# A minibinder on a helix and a strand edge

The surface this binder covered had two parts side by side: a helical face, where hydrophobic side chains lay among polar and acidic ones, and the exposed edge of a β-strand. It belonged to 4a-hydroxytetrahydrobiopterin dehydratase from Alicyclobacillus.

The target sequence was: MDTPVIEEVLQEWLQEHRDWSRQDKRIRKRFRFKTFPESIQFVNQVAEIAEEHNHHPFIQIDFRVVTLELTSWHARGITVLDLQLADKYDALVED

We started from this 87-residue binder: EPKLSWLEAIRLALSAALAFAEGKISVAALESILSAIADSIYPDDDDGNNPYMRASVSPNADDDDDDDDDDDDGAPYRLSITFGPPQ

A model of the two together, with the target as the first chain:
Amino acid sequence: MDTPVIEEVLQEWLQEHRDWSRQDKRIRKRFRFKTFPESIQFVNQVAEIAEEHNHHPFIQIDFRVVTLELTSWHARGITVLDLQLADKYDALVED
Amino acid sequence: EPKLSWLEAIRLALSAALAFAEGKISVAALESILSAIADSIYPDDDDGNNPYMRASVSPNADDDDDDDDDDDDGAPYRLSITFGPPQ
């Protein structure tokens, strides 16, 4: 079922993904771009992936910086799907 | 019931933000467009909070942030748009 990953799994994932940080029950990453249109293009790509998987991040756009936060409300924590989607979003920017 | 999907709202908001950055619309027009989009996703109930979309645009109030102003894409305003997940 959709349950939060155990803490050891999450901490190991964060060690392998140092640009992602944990804040409470969310993981978060800031993506910085050279121009505003590039940040816009990134958000469009993120939105398409989220819609395909019916699992949507919080998206904050501060001009050339896009912040993504992922969590699973039903699970009250971070699930495997959150980590899988984080990997897909990293792939958009040459992780 | 909302008239726009989460994806449609994002695409419209991003188009408006790009037009603003290109100088094609004013900050007031951008704020009006973003407010209308937010109302279309989740119409106000009692207090006007919208968990699916929030936007704010503010002028750079302190001048010490001008060093972010590159000639090709400098921004005289702080633009923050937040999209929350649909349930």
């Amino acid at each position: 079922m959709d349950t939060p990953v155990i803490e050891e799994v999450l901490q190991e994932w964060l060690q392998e993904h140092r640009d992602w940080s944990r804040q409470d029950k969310r993981i978060r990453k800031r993506f910085r771009f050279k121009t505003f249109p590039e940040s816009i293009q990134f958000v469009n790509q993120v939105a398409e992936i989220a819609e395909e998987h019916n699992h949507h991040p919080f998206i904050q756009i501060d001009f050339r910086v896009v912040t993504l936060e992922l969590t699973s409300w039903h699970a009250r924590g971070i699930t495997v799907l959150d980590l899988q989607l984080a990997d897909k979003y990293d792939a958009l920017v040459e992780d | 019931e909302p008239k726009l999907s989460w994806l449609e709202a994002i695409r419209l908001a991003l188009s408006a933000a790009l037009a603003f950055a290109e100088g094609k619309i004013s900050v007031a027009a951008l704020e009006s467009i973003l407010s209308a989009i937010a109302d279309s996703i989740y119409p106000d109930d009692d207090d006007g909070n919208n968990p699916y979309m929030r936007a704010s645009v503010s002028p750079n109030a302190d001048d010490d942030d001008d060093d972010d102003d590159d000639d090709d894409d400098g921004a005289p305003y702080r633009l923050s748009i937040t999209f929350g997940p649909p349930q």

The binder's first helix lay along the target's helix, from Phe36 to Glu51, while its second strand paired with the target's strand at Ile59 and Ile61. Each variant was made from the best design so far, which I'll call the working design, and compared with it. Every structure and outcome here was computed, with no experiment behind it.

## L18T and Q87L

The binder bearing L18T and Q87L was predicted to stick to the target about as well as the working design. In the binder's helix, Leu18 had rested on the target's Pro37, whereas the shorter threonine only grazed Ile40. At the binder's tail, leucine brushed the target's Trp73 as lightly as glutamine had. We kept the starting sequence.

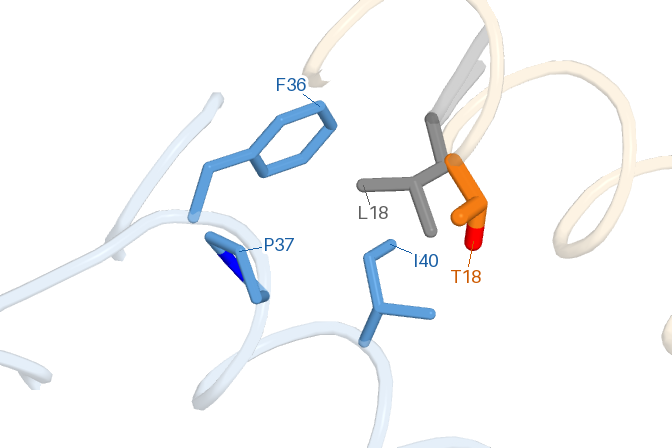
L18T beside the target's Phe36, Pro37 and Ile40, with the old side chain in gray, the new one in orange and target residues in blue. Here and below, any dashes link polar atoms that lie close in one sampled model; the text counts only contacts that most of the models share.

## L7M and Y77F

For the L7M and Y77F variant, the modelled interface bound essentially no differently. The binder's Leu7 had packed against the target's Ala47 and Glu51, and flexible methionine preserved both contacts while also reaching Glu48. Binder position 77, in the second strand, had no lasting contact with either ring. Neither replacement was kept.

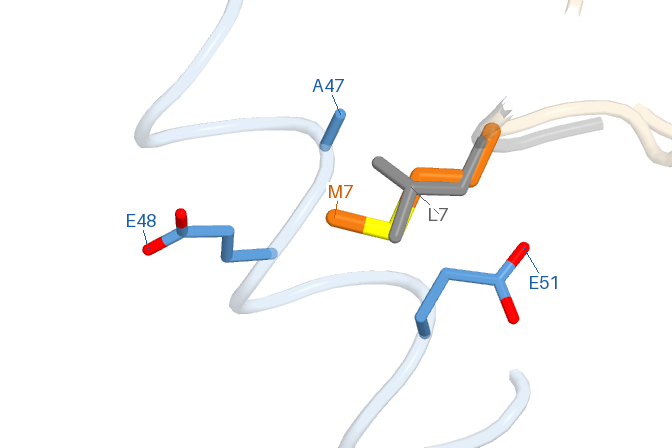
L7M with the target's Ala47, Glu48 and Glu51.

## W6S and I81T

Given W6S and I81T, predicted binding dropped sharply. The binder's Trp6 had spanned the target's Ala47, Ala50, His56, Pro57 and Ile59, and its Ile81 had paired backbone to backbone with the target's Ile61. The variant could not be placed reliably, so there were no new contacts to read. Losing the broad indole ring was a plausible cause, but a more polar strand residue may also have mattered. We discarded both.

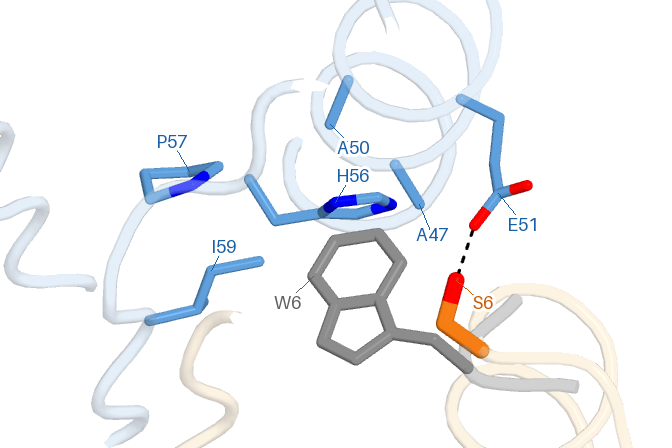
W6S with the target's Ala47, Ala50, Glu51, His56, Pro57 and Ile59.

## E22D and D73E

Under E22D and D73E, computed binding was practically unaffected. Both replacements preserved a negative charge and changed only its reach. Binder position 22, in the helix, stayed out of steady contact, while position 73, in a loop, lost a faint touch on the target's Arg64. The working design stood.

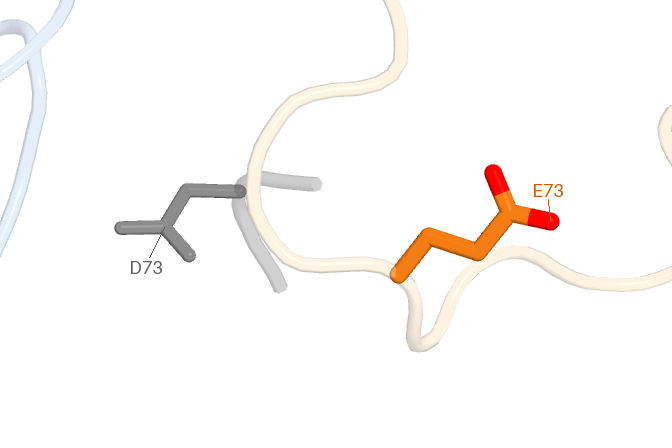
D73E, with the old binder laid onto the new pose and no target residue near enough to draw.

## L14F and D70S

With L14F and D70S, affinity was estimated to be lower than that of the working design. The binder's Leu14 had nestled against Ile40, Val43 and Asn44 on the target's helix, but phenylalanine held on to Ile40 alone. Binder loop position 70 made no stable contact either way. I would infer that the rigid ring fitted poorly here, although it was never tried alone. The pair was dropped.

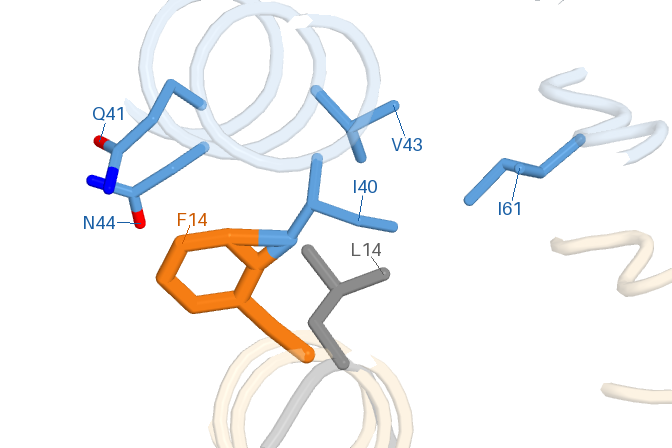
L14F among the target's Ile40, Gln41, Val43, Asn44 and Ile61.

## L7A and F83P

After L7A and F83P, the expected affinity was lower. The binder's Phe83 had packed on the target's Ile59 and shared a backbone hydrogen bond with it. Proline, which has no backbone NH to donate, lost both interactions and lay against the target's Pro57 and Phe58 instead.

The binder's Ala7 gave up the target's Ala47 but still packed on Glu51, adding a backbone hydrogen bond to it. The whole binder shifted, and its Ser80 lost a hydrogen bond to the target's Asp62. Disturbed strand pairing seemed the likelier problem, and we kept neither replacement.

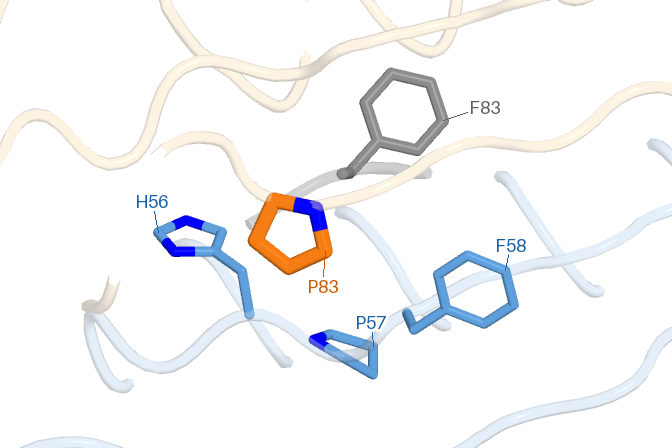
F83P near the target's His56, Pro57 and Phe58, with the old binder laid onto the new pose.

## S80T and G84A

The binder bearing S80T and G84A was predicted to hold the target about as well as the working design. In the binder's strand, threonine retained serine's hydrogen bond to the target's Asp62 and added packing on Gln60. Just past that strand, alanine settled on the target's Phe58, which glycine had only skimmed. These extra contacts brought no clear gain, and neither replacement stayed.

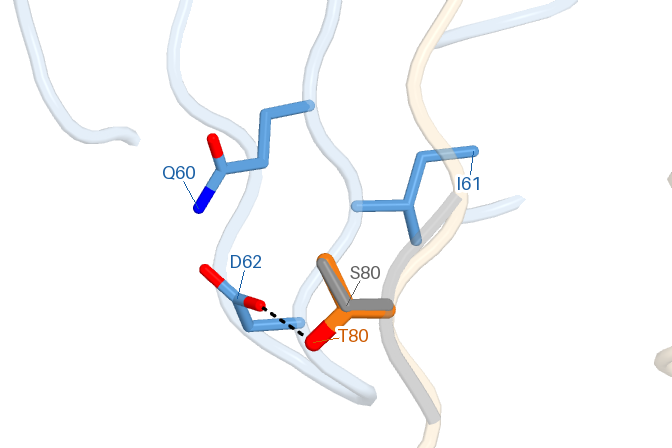
S80T beside the target's Gln60, Ile61 and Asp62.

## D65A and D73E

For the D65A and D73E variant, the computed interface bound much as before. Both positions lay in the binder's acidic loop. Position 65 had no regular partner before or after, and position 73 again lost its slight contact with the target's Arg64. We left the working design alone.

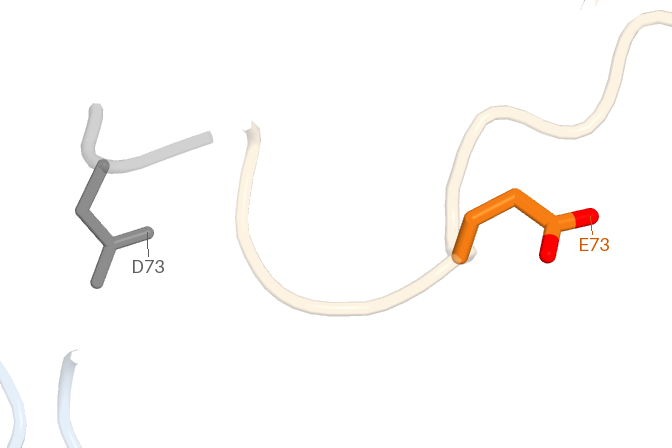
D73E, with the old binder superposed on the new pose and no target residue within drawing range.

## L14T and D68N

Given L14T and D68N, predicted binding rose. The binder's Thr14 gave up leucine's packing on the target's Val43 and Asn44, but stayed against Ile40 and formed a hydrogen bond to Asn44. Nearby, the binder's Leu18 gained packing on the target's Phe36.

Threonine offers both a methyl and a hydroxyl, which plausibly suited a spot with one hydrophobic and one polar neighbor. Binder loop position 68 had no steady contact in either form, though its contribution could not be separated. This variant became the working design.

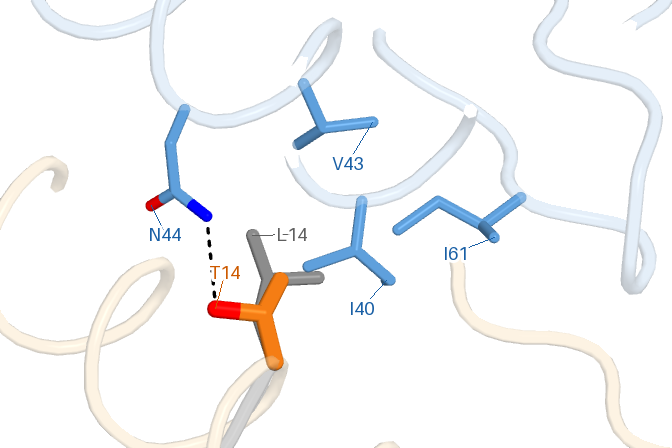
L14T among the target's Ile40, Val43, Asn44 and Ile61.

## L7R and L18E

Under L7R and L18E, modelled binding was about the same. The binder's Arg7 left the target's Ala47, stayed on Glu51 and formed a salt bridge with Glu48. But the binder's Arg11 lost its own bridge to Glu48, so one arginine had simply taken over from another. The binder's Glu18 only skirted the target's Phe36, Pro37 and Ile40, where leucine had packed. Neither replacement was carried forward.

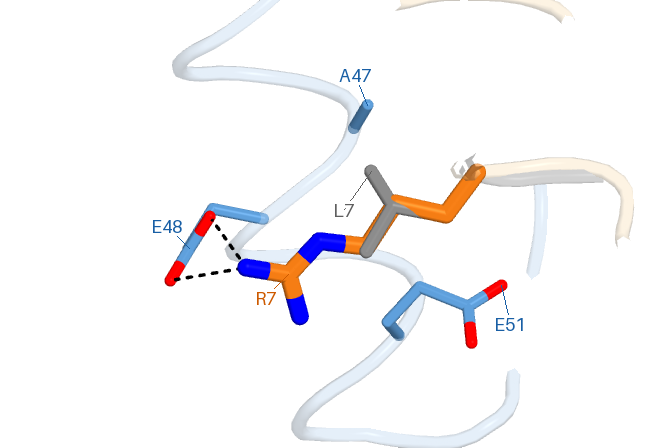
L7R with the target's Ala47, Glu48 and Glu51.

## L18K and F83R

With L18K and F83R, affinity was estimated to fall below that of the working design. The binder's Arg83 lay against the target's His56, abandoning phenylalanine's packing and backbone bond with Ile59. The binder moved, and its Leu79 and Ser80 lost their hydrogen bonds to the target's Phe63 and Asp62.

Of leucine's hydrophobic contacts, the binder's Lys18 retained just a light touch on the target's Phe36. Since polar residues at 18 had been tolerated before, I suspected position 83. We set both aside.

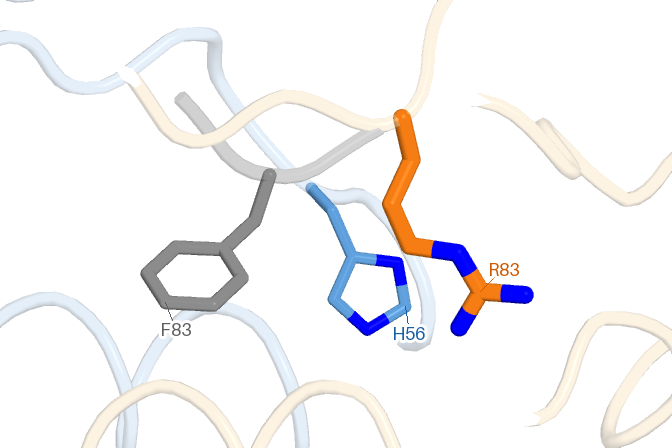
F83R beside the target's His56, with the old binder laid onto the new pose.

## T14N and F83R

After T14N and F83R, the predicted affinity was far lower. No dependable pose emerged to replace the binder's Thr14 contacts with the target's Ile40 and Asn44, or its Phe83 contacts with Ile59. Asparagine can hydrogen bond but lacks threonine's methyl, so the helix and strand may have been weakened together. The working design stayed in place.

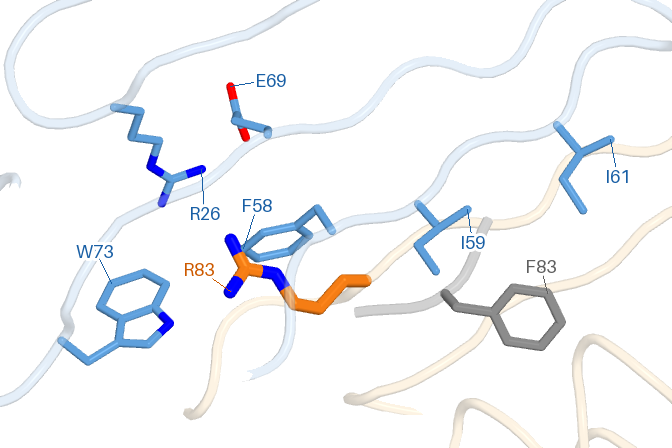
F83R, with the variant laid onto the earlier design's pose, near the target's Arg26, Phe58, Ile59, Ile61, Glu69 and Trp73.

## F83R and Q87M

The binder bearing F83R and Q87M was expected to stick less well than the working design. The binder's Arg83 packed on and hydrogen bonded to the target's His56, but the Ile59 contacts were gone. Again the pose slid, breaking the hydrogen bonds of binder residues 79 and 80.

At the binder's tail, methionine merely brushed the target's Trp73, as glutamine had. That pointed most directly to the loss of Phe83, and we took neither replacement.

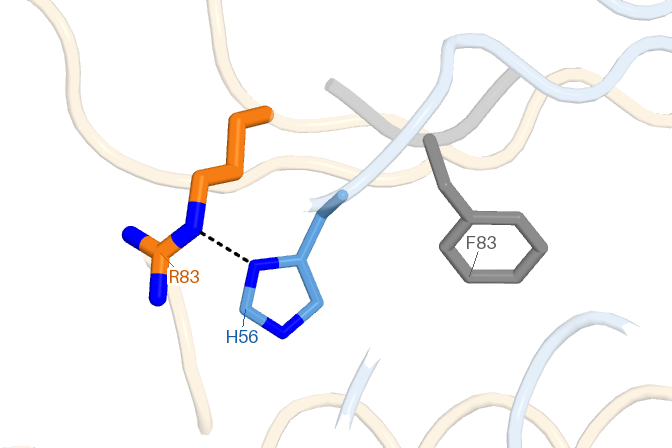
F83R and the target's His56, with the old binder superposed on the new pose.

## T14E and P85E

For the T14E and P85E variant, the modelled interface bound more weakly. Like threonine, the binder's Glu14 packed on the target's Ile40 and hydrogen bonded to Asn44. The visible loss was in the tail, where the binder's Pro85 had rested on the target's His56 and Phe58. Glutamate scarcely reached Phe58, and the binder's Pro86 also came off His56.

Proline's rigid ring may have held the tail in place, though a new charge at 14 could also have been costly. Both replacements were dropped.

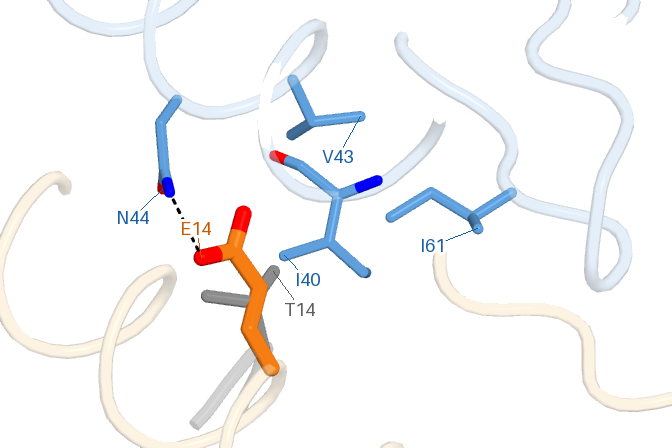
T14E among the target's Ile40, Val43, Asn44 and Ile61.

## A21F and S80R

Given A21F and S80R, computed binding rose. In the binder's helix, Ala21 had touched only the target's Phe36, while phenylalanine also covered Pro37 and Phe63, filling out an aromatic cluster. In the binder's strand, Arg80 exchanged serine's hydrogen bond to the target's Asp62 for a salt bridge, and packed along Gln60 and Asp62.

Either change could have helped, and no variant separated them. Both entered the working design.

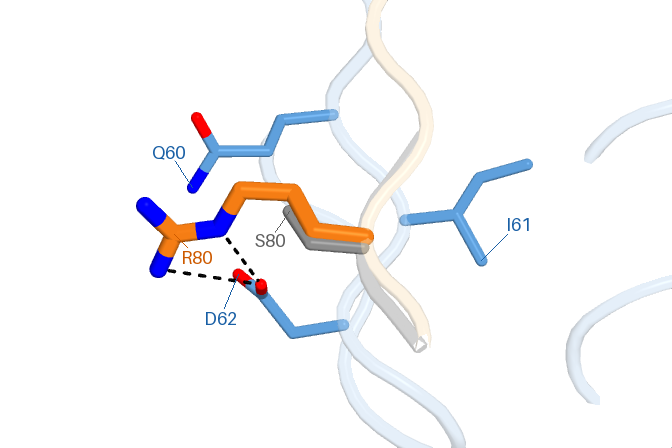
S80R beside the target's Gln60, Ile61 and Asp62.

## D71A and T82I

Under D71A and T82I, predicted binding was essentially unchanged. In the binder's strand, Thr82 had packed on the target's Gln60, and the more hydrophobic isoleucine reached Phe58 as well. Binder loop position 71 had no persistent contact as either residue. The contacts did not explain why more packing gained nothing, and neither replacement was retained.

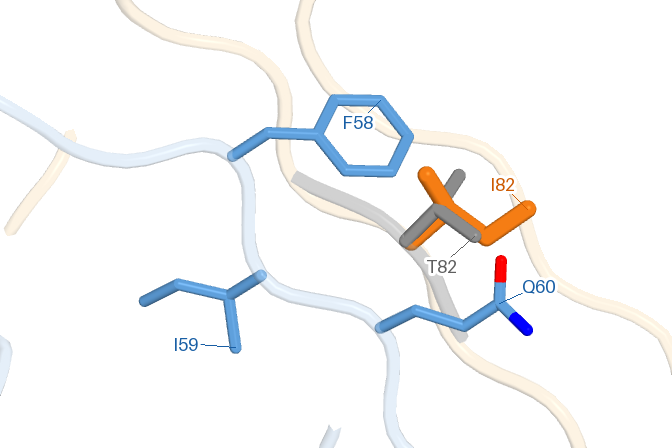
T82I with the target's Phe58, Ile59 and Gln60.

## D71A and G84R

With D71A and G84R, affinity was estimated to be higher than that of the working design. The binder's Gly84 had hardly touched the target's Pro57 and Phe58, whereas arginine packed on Phe58. Ala71 again had no steady partner. Elsewhere, the binder's Ala75 and Pro85 gained packing on the target's Phe63 and Pro57, respectively, while Arg80 lost packing on Asp62 but kept its salt bridge.

Because D71A had brought no gain alongside T82I, Arg84 was the likelier contributor. Alanine at 84 had also reached Phe58 without clear benefit, so arginine's length or charge may have mattered. We kept both replacements.

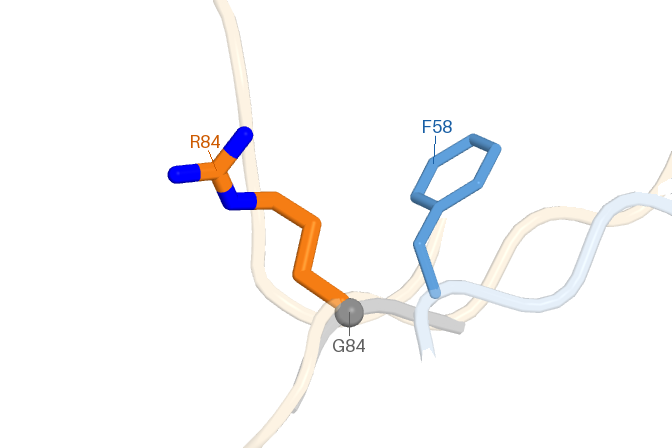
G84R beside the target's Phe58.

## What this target wanted

That last variant was the best overall, carrying L14T, A21F, D68N, D71A, S80R and G84R. It had a confidently modelled interface and was predicted to bind far better than the start.

Its sequence was: EPKLSWLEAIRLATSAALAFFEGKISVAALESILSAIADSIYPDDDDGNNPYMRASVSPNADDDDDDNDDADDGAPYRLRITFRPPQ

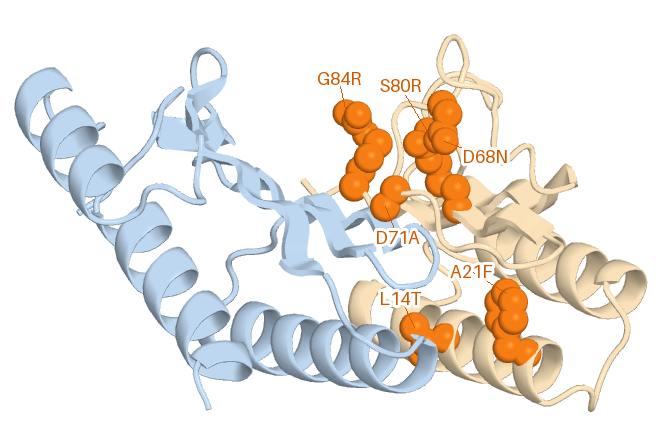
The final complex, with the target in pale blue, the binder in pale orange and side chains differing from the start as orange spheres.

Along the binder's helix, the predictions favored a broad aromatic at 6, against the target's Ala47, Ala50, His56, Pro57 and Ile59. They favored compact threonine at 14, between the target's Ile40 and Asn44, and phenylalanine at 21, against Phe36 and Phe63. The binder's Arg11 supplied a salt bridge to the target's Glu48, while positions 7 and 18 accepted some variety.

Along the binder's strand, they favored unbroken backbone pairing from Leu79, Ile81 and Phe83 to the target's Phe63, Ile61 and Ile59. The preferred side chains were arginine at 80 for the target's Asp62, phenylalanine at 83 for Ile59, and arginine at 84 followed by proline at 85 over Phe58.

Since replacements came in pairs, these individual preferences remained inferences. The clearest thing to avoid was proline or arginine at binder position 83, which always came with weaker predicted binding and a shifted or uncertain pose. The predictions also argued against shrinking Trp6 together with making Ile81 polar, placing a bulky ring at 14, or giving up Pro85.